User: The target is a SLAP domain-containing protein from Virgibacillus.

Target sequence: MKQKLQFEPAWDKTISKRDRREIEQTFDSLISLPKSGIHFSLLRQAKNYQNSLLLTVLIHNRNSEPFVFDNPVLQYRMDDLIFARHAFVFSYTIPKKTSLPWTFIFPAGTYTEQATRLQGKLEIAARLA

Starting binder: MKFTKEEIKILKSPAFWKWLEKVGPKNRKLPLLLNLLYSAASKETKEKVMKEFIKEYKKDIKK

Folding the sequences together gives this model.
């Protein structure tokens, strides 16, 4: 079964051709990703006027089953350095073999300044019981 | 110019921006559009999102 790129309807109806093309190009490079699991491809890193870190990604569900996000803890890391870690209010089911664009917002105080200058990797963090 | 005079007036108003901050979670469409606004690299996408926000705002204040 082939991975597919999906836009939420509001995104699909509103996004410009230029921004859509950028996302499609990043999606086409997914061949380098593992064939299973949840992965994130970074599209853009930015900081807004409220000093929040904005990570725009493609969320890849490479599994043959739907994946349910239920308020995940995400971390943005480079090697052993954790640039950012935050528990998100995000409830979403990603269909099997589906990629979806999304922006995760790390509030001020949840990320280090290195996150604004260096490129890390977004991943689901293990929750401590 | 991509915005009408009425749209520019709304974009300059504090009431519109307060509304956007408070109503996003209650409308099925607005959280998705807000996320797209944060995601956009191009001026074109941002302008399209703002026009959708203005449209929803106008519907809301007429109630």
């Amino acid at each position: 079964m082939k991975q597919k790129l999906q836009f939420e309807p509001a995104w699909d109806k509103t996004i410009s051709k230029r921004d859509r093309r950028e996302i499609e190009q990043t999606f086409d490079s997914l061949i380098s990703l593992p064939k299973s699991g949840i992965h994130f491809s970074l599209l853009r890193q930015a900081k807004n006027y409220q000093n929040s870190l904005l990570l725009t990604v493609l969320i890849h569900n490479r599994n043959s089953e739907p994946f349910v996000f239920d308020n995940p803890v995400l971390q943005y890391r480079m090697d052993d350095l954790i640039f950012a870690r935050h528990a998100f209010v995000f409830s979403y089911t990603i269909p099997k073999k589906t990629s979806l664009p999304w922006t995760f917002i790390f509030p001020a105080g949840t990320y280090t300044e290195q996150a604004t200058r260096l490129q890390g990797k977004l991943e689901i963090a293990a929750r401590l019981a | 110019m991509k915005f009408t005079k009425e749209e520019i007036k709304i974009l300059k108003s504090p009431a519109f921006w307060k509304w956007l901050e408070k109503v996003g979670p209650k409308n099925r469409k607005l959280p998705l559009l807000l996320n797209l606004l944060y995601s956009a690299a191009s001026k074109e996408t941002k302008e399209k999102v703002m026009k959708e926000f203005i449209k929803e705002y106008k519907k809301d204040i007429k109630k």

Expert: Every structure and binding effect here is a computed prediction, not a laboratory measurement.

User: The first step mutates the binder with Leu32→Ala and Tyr38→Asn. How does that rank against the start?

Expert: The variant is predicted to bind more strongly and becomes the parent sequence. Both positions lie in helix 3. Ala32 keeps the backbone hydrogen bond to target Trp11 and the contact with Glu8, but withdraws from Ala10 and Trp102. Asn38 meets target Leu54, whereas tyrosine lay against Thr103 and Ile105. Less bulk may seat the helix better, though neither mutation can be credited alone.

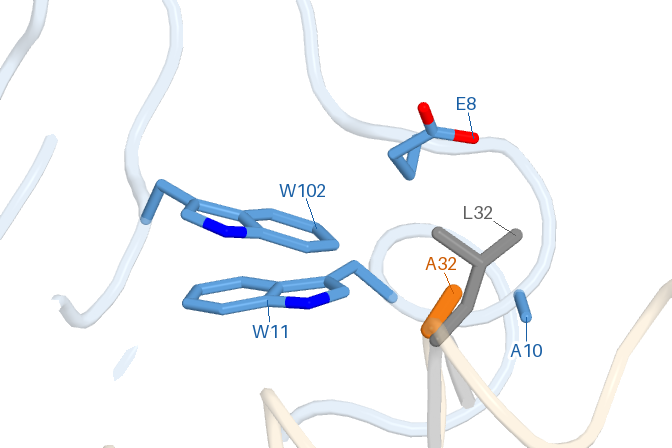
Leu32→Ala near target Glu8, Ala10, Trp11 and Trp102, with the old side chain gray, the new one orange and target residues blue. In every panel, a dashed line is a polar contact in that particular model; only those that persist from model to model count as bonds in the text.

User: Are Leu36→Ile and Glu44→Asp likely to harm binding?

Expert: Yes, severely, by prediction, so the parent stays. Leu36 in helix 3 nestled against target Trp11, Thr14 and Ile15, and Glu44 in helix 4 touched target Ser16. The variant cannot be placed reliably. Isoleucine branches next to the backbone and may fit poorly, but the shorter aspartate could also contribute.

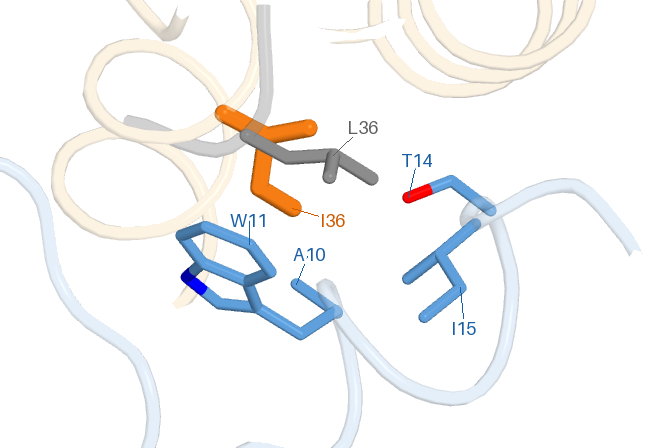
Leu36→Ile near target Trp11, Thr14 and Ile15.

User: Is Ala41→Arg with Lys48→Arg better, worse or a tie?

Expert: Better in the predictions, and both carry forward. Loop residue 41 keeps its backbone hydrogen bond to target Asp19, adds a salt bridge to Glu22 and lies against Arg44 despite their like charges. In helix 4, Lys48 simply touched target Thr14, while arginine also hydrogen-bonds to the backbone of Lys13 and Thr14. Either gain could be responsible.

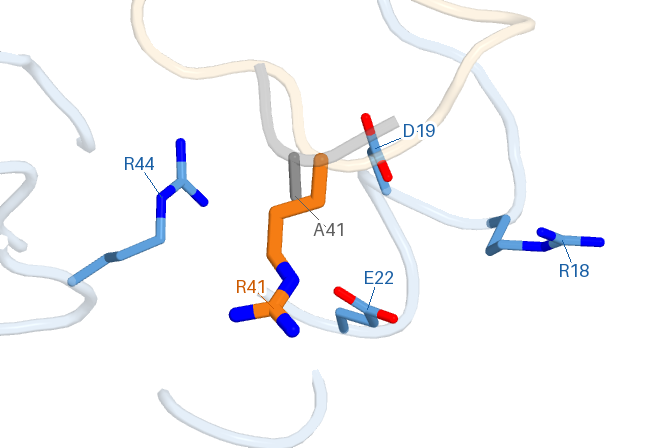
Ala41→Arg near target Asp19, Glu22 and Arg44.

User: Which way does binding move with Ser13→Asp and Asn35→Ser?

Expert: Sharply downward in the model, so neither is kept. Binder loop position 13 has no lasting target contact either way. In helix 3, Ser35 retains asparagine's hydrogen bond to the target Thr103 backbone, but its packing shifts from Trp102 and Thr103 to Trp11 and Trp102. Binder Ser39 also loses its bond to Thr103, although Asn38 gains contacts. The shortening at 35 is the likelier cause.

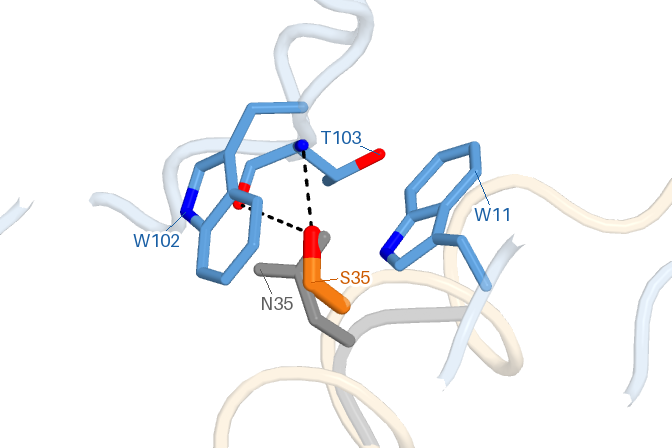
Asn35→Ser near target Trp11, Trp102 and Thr103.

User: How do Ala32→Leu, Ser39→Gly and Arg48→Lys together compare with the parent?

Expert: The parent is predicted to bind far more strongly, and stays. Leu32 regains target Ala10, but Lys48 loses the bonds to the target backbone. Gly39 gives up serine's contact with target Trp11 and bonds to Thr103 through its backbone instead. Glycine may also loosen helix 3.

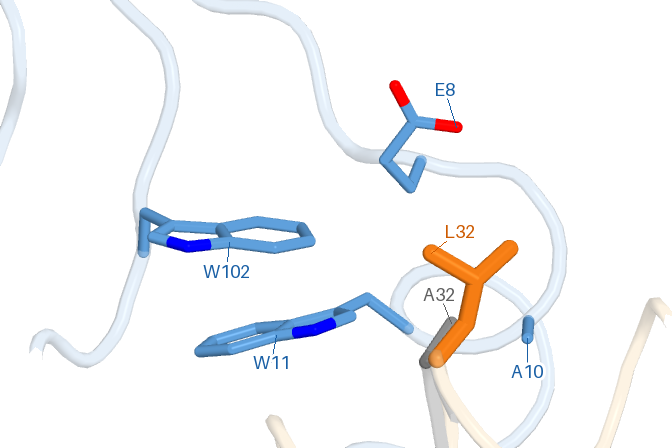
Ala32→Leu near target Glu8, Ala10, Trp11 and Trp102.

User: Should Leu36→Val and Arg48→His hurt?

Expert: Yes, they are predicted to, and are dropped. Val36 touches target Ala10 and Trp11 but no longer Thr14 or Ile15. His48 bonds to the target backbone at Thr14 but not Lys13. Binder Ala32 also loses its bond to target Trp11. A new salt bridge from binder Glu52 to target Lys13 apparently cannot compensate.

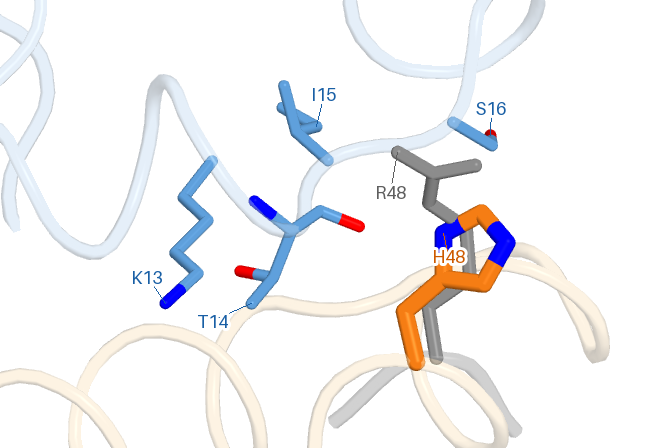
Arg48→His near target Lys13, Thr14, Ile15 and Ser16.

User: Better, worse or tied for Lys29→Glu with Ala32→Glu?

Expert: Much worse, as computed, so the parent stands. In helix 3, Glu29 replaces a like-charge pairing with target Lys13 by a salt bridge. Glu32 gains a bond to the target Ala10 backbone, but leaves Trp102 and puts negative charge beside Glu8. That repulsion plausibly outweighs the gains.

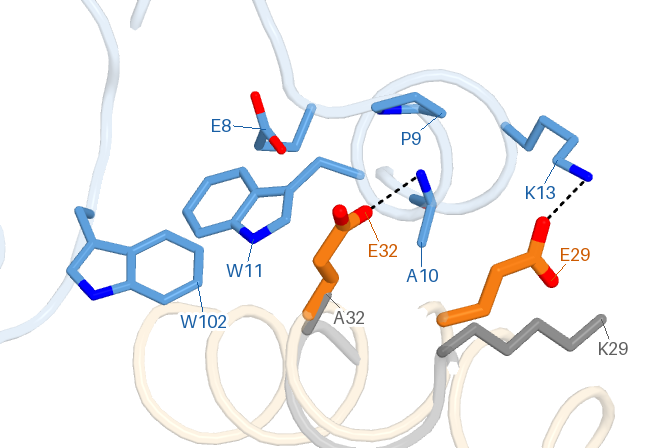
Ala32→Glu and Lys29→Glu near target Glu8, Ala10 and Lys13.

User: Where do Arg48→Phe and Glu52→Ile take binding?

Expert: Downward, by prediction, and both are discarded. Glu52 in helix 4 only grazed target Lys13 and Thr14. Both new side chains rest on Thr14, but phenylalanine cannot donate arginine's hydrogen bonds. This site seems to reward polar contacts over hydrophobic ones.

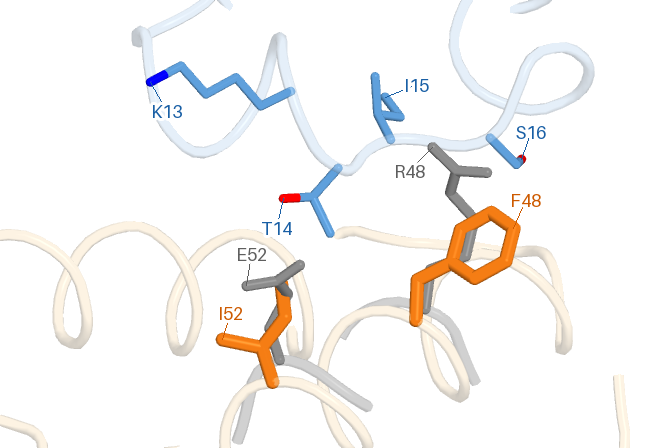
Arg48→Phe and Glu52→Ile near target Lys13 and Thr14.

User: How does a variant with Ala32→Pro, Asn35→Leu and Leu36→Ile rank?

Expert: Far below the parent in predicted binding, so it is set aside. No dependable complex emerges, leaving only chemical guesses. Proline can distort helix 3, leucine lacks the amide that suits the target Thr103 backbone, and isoleucine reshapes the contact with target Trp11.

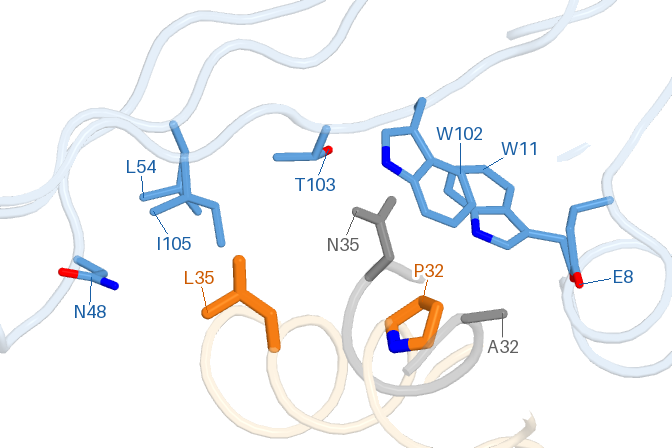
Asn35→Leu and Ala32→Pro, laid onto the earlier design's pose, near target Glu8, Trp11, Trp102 and Thr103.

User: Are Arg28→Lys, Pro31→Ile and Ala32→Ser likely to be harmful?

Expert: No, they are predicted to help, and this becomes the parent sequence. Ser32 loses alanine's contact with target Trp102 but adds a hydrogen bond to Glu8, keeping the backbone bond to Trp11. Positions 28 and 31, previously without lasting contact, now brush target Glu8 and Trp102 respectively. The hydroxyl may explain the gain, but replacing proline could also steady helix 3.

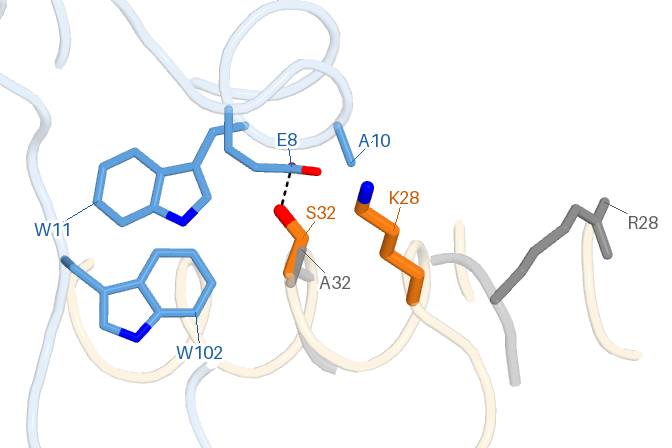
Ala32→Ser and Arg28→Lys near target Glu8, Trp11 and Trp102.

User: Would you call Leu34→Lys with Ser39→Ala better, worse or tied?

Expert: A predicted tie, so the parent is retained. Position 34 in helix 3 stays off the interface. Ala39 still touches target Trp11 and trades serine's hydrogen bond to Thr103 for contact with Thr56, suggesting that this hydroxyl is dispensable.

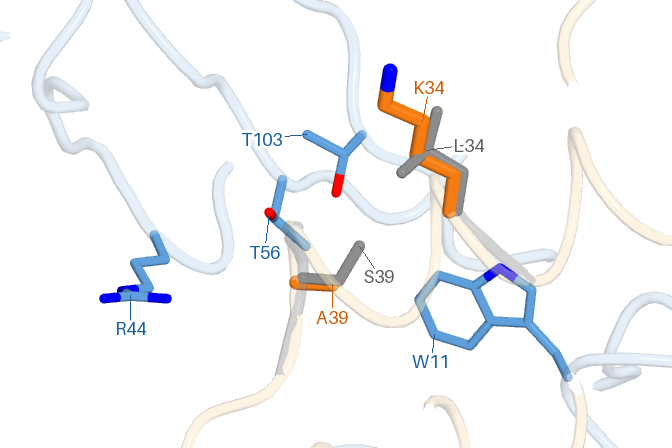
Ser39→Ala and Leu34→Lys, with target Trp11, Thr56 and Thr103.

User: In which direction do Leu33→Arg, Leu36→Arg and Glu52→Asp push binding?

Expert: Steeply downward in the predictions, and none is kept. The binder's placement becomes uncertain. Leu33 in helix 3 covered target Ala10 and Thr14, alongside Leu36 on Trp11 and Ile15. Long, charged arginines probably suit this largely nonpolar patch poorly, while Glu52 had little contact to lose.

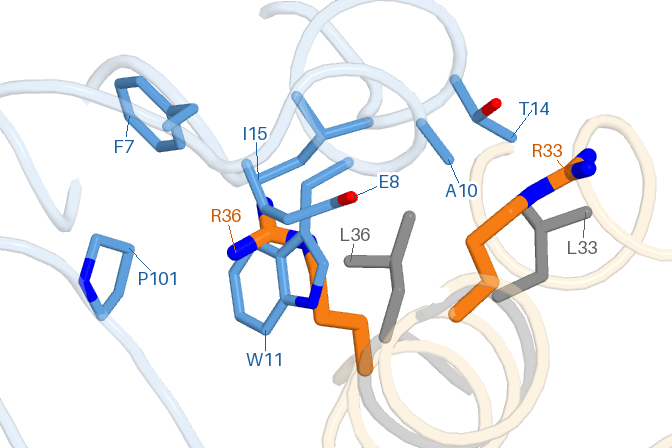
Leu36→Arg and Leu33→Arg, laid onto the earlier design's pose, near target Ala10, Trp11, Thr14 and Ile15.

User: Which binds more strongly, the parent or a variant with Leu34→Lys and Ser42→Thr?

Expert: Neither; they look equivalent in the model, and the parent stays. Lys34 again makes no lasting contact. In the loop, Thr42 preserves serine's hydrogen bonds to target Ser16 and Asp19, as its hydroxyl would suggest. It adds packing on Arg18 and Asp19, while binder Arg48 slips off Ser16.

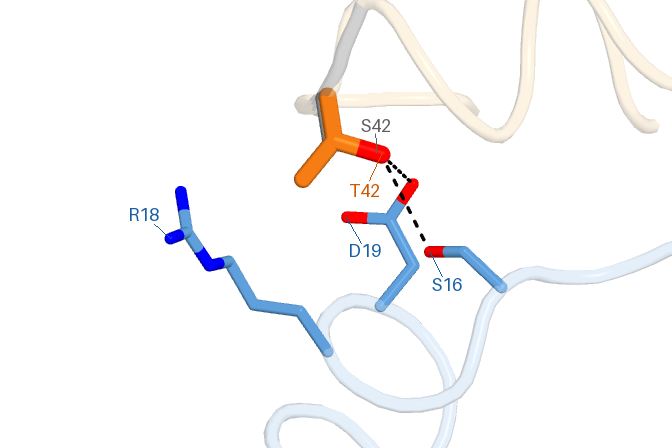
Ser42→Thr near target Ser16, Arg18 and Asp19.

User: Is harm likely from Arg41→Ala and Glu52→Leu?

Expert: Yes, a large loss is predicted, so both are dropped. Ala41 keeps the backbone bond to target Asp19 but reaches neither Glu22 nor Arg44. Leu52 settles on target Thr14, while binder Arg48 loses its bond to Lys13 and its contact with Ser16. Either mutation could be costly.

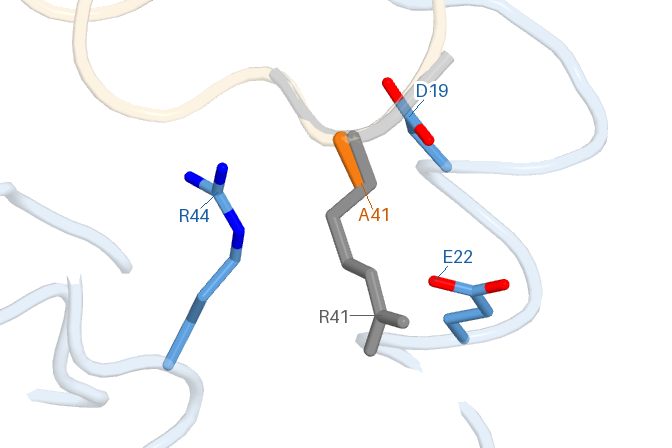
Arg41→Ala near target Asp19, Glu22 and Arg44.

User: Better, worse or a tie with Leu33→Ile, Asn35→Phe and Arg48→His?

Expert: Far worse by prediction, leaving the parent unchanged. Without a trustworthy bound structure, the cause is open. Isoleucine may fit target Ala10 and Thr14 less well, phenylalanine cannot hydrogen-bond to Thr103 as asparagine did, and histidine lacks arginine's reach.

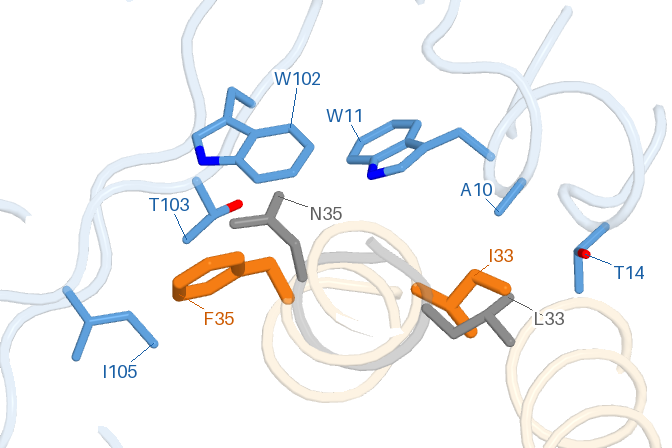
Asn35→Phe and Leu33→Ile, laid onto the earlier design's pose, near target Ala10, Thr14, Trp102 and Thr103.

User: Which way does binding go with Leu36→Thr and Glu44→Lys?

Expert: A long way down, as modelled, so neither carries forward. The binder finds no well-defined position. Threonine is shorter and more polar than leucine, probably a poor match for target Trp11 and Ile15, though the charge reversal beside target Ser16 may matter too.

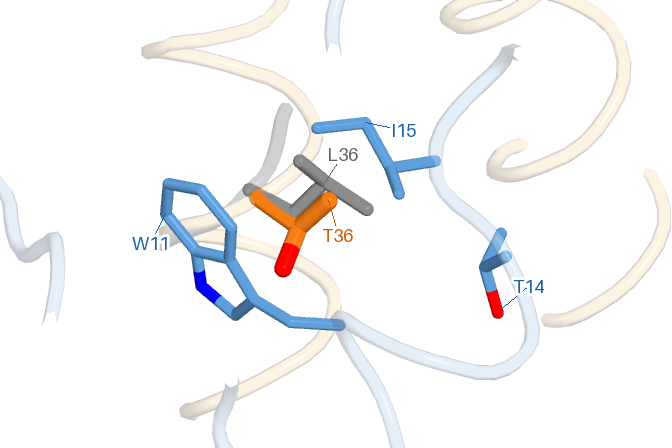
Leu36→Thr, laid onto the earlier design's pose, near target Trp11, Thr14 and Ile15.

User: How do Ala40→Ile and Arg41→Lys rank against the parent?

Expert: About level in predicted binding, so the parent remains. In the loop, Ile40 presses on target Asp19, which alanine only skimmed. Lys41 still lies against target Arg44 but loses the Glu22 salt bridge and the bond to Asp19, and binder Ser42 also sheds hydrogen bonds. The added packing may compensate, but the contacts do not clearly explain the tie.

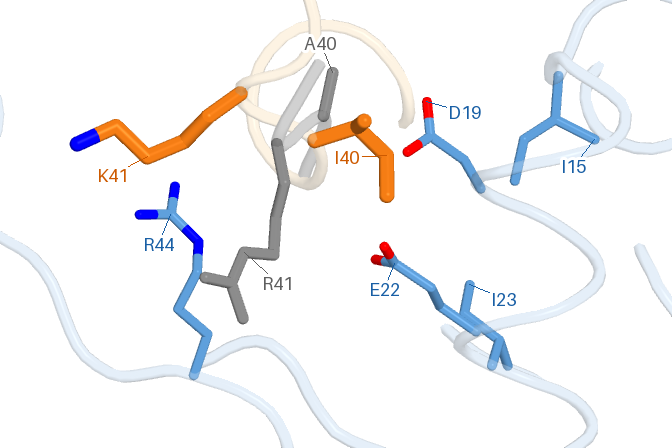
Arg41→Lys and Ala40→Ile near target Asp19, Glu22 and Arg44.

User: Are Ser32→Arg, Asn35→Leu and Ala40→Trp likely to damage binding?

Expert: Yes, the predicted damage is large, and they are discarded. No convincing binding arrangement appears. Arginine and tryptophan may crowd the spaces beside target Glu8 and Asp19, and leucine cannot make asparagine's bond to Thr103.

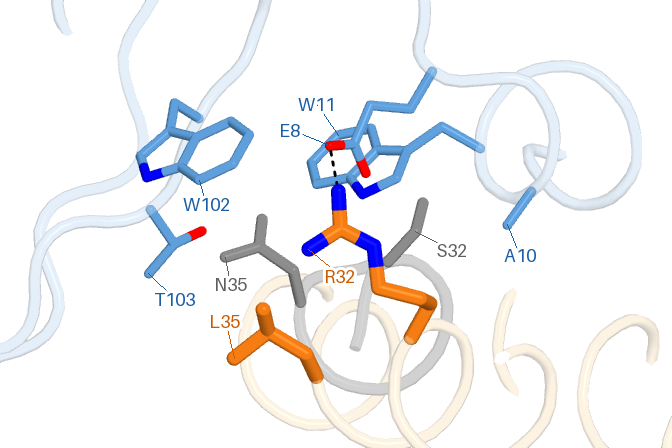
Ser32→Arg and Asn35→Leu near target Glu8, Trp11, Trp102 and Thr103.

User: Which design is best overall, and what does this target want?

Expert: The best is the parent from step ten, predicted to bind far better than the start, with a confidently modelled interface. It carries Arg28→Lys, Pro31→Ile, Leu32→Ser, Tyr38→Asn, Ala41→Arg and Lys48→Arg.

Final binder: MKFTKEEIKILKSPAFWKWLEKVGPKNKKLISLLNLLNSARSKETKERVMKEFIKEYKKDIKK

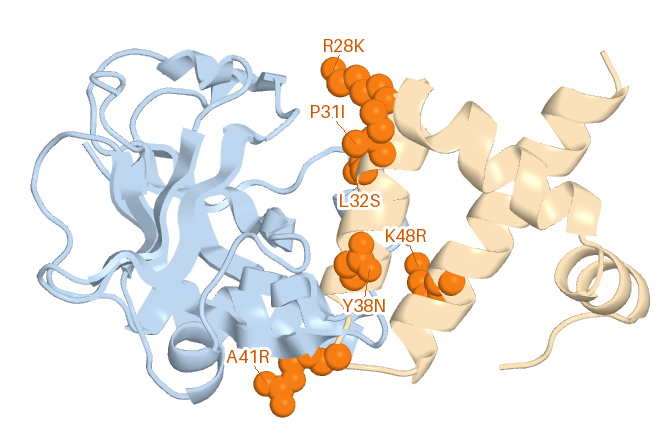
The whole final complex, with the target pale blue, the binder pale orange and side chains that differ from the start as orange spheres.

Because mutations came in groups, individual preferences are inferences. In helix 3, the predictions favor Leu33 and Leu36 against target Ala10, Trp11, Thr14 and Ile15, and Asn35 bonding to the Thr103 backbone. They favor small residues at 32 and 39: serine or alanine beside target Glu8 and Trp11. Asn38 sits against target Leu54 and Ile105, while position 34 tolerates lysine.

In the loop, they favor a long, positive side chain at 41, near target Glu22, and a hydroxyl at 42 for Ser16 and Asp19. In helix 4, Thr45, never varied, bonds to that same pair, and Arg48 is preferred for the target backbone at Lys13 and Thr14.

The predictions argue against replacing Leu33, Asn35, Leu36 or Arg48, against bulk, charge or proline at 32, and against glycine at 39. Every variant altering binder Glu44 or Glu52 also fares worse, though always alongside another likely cause.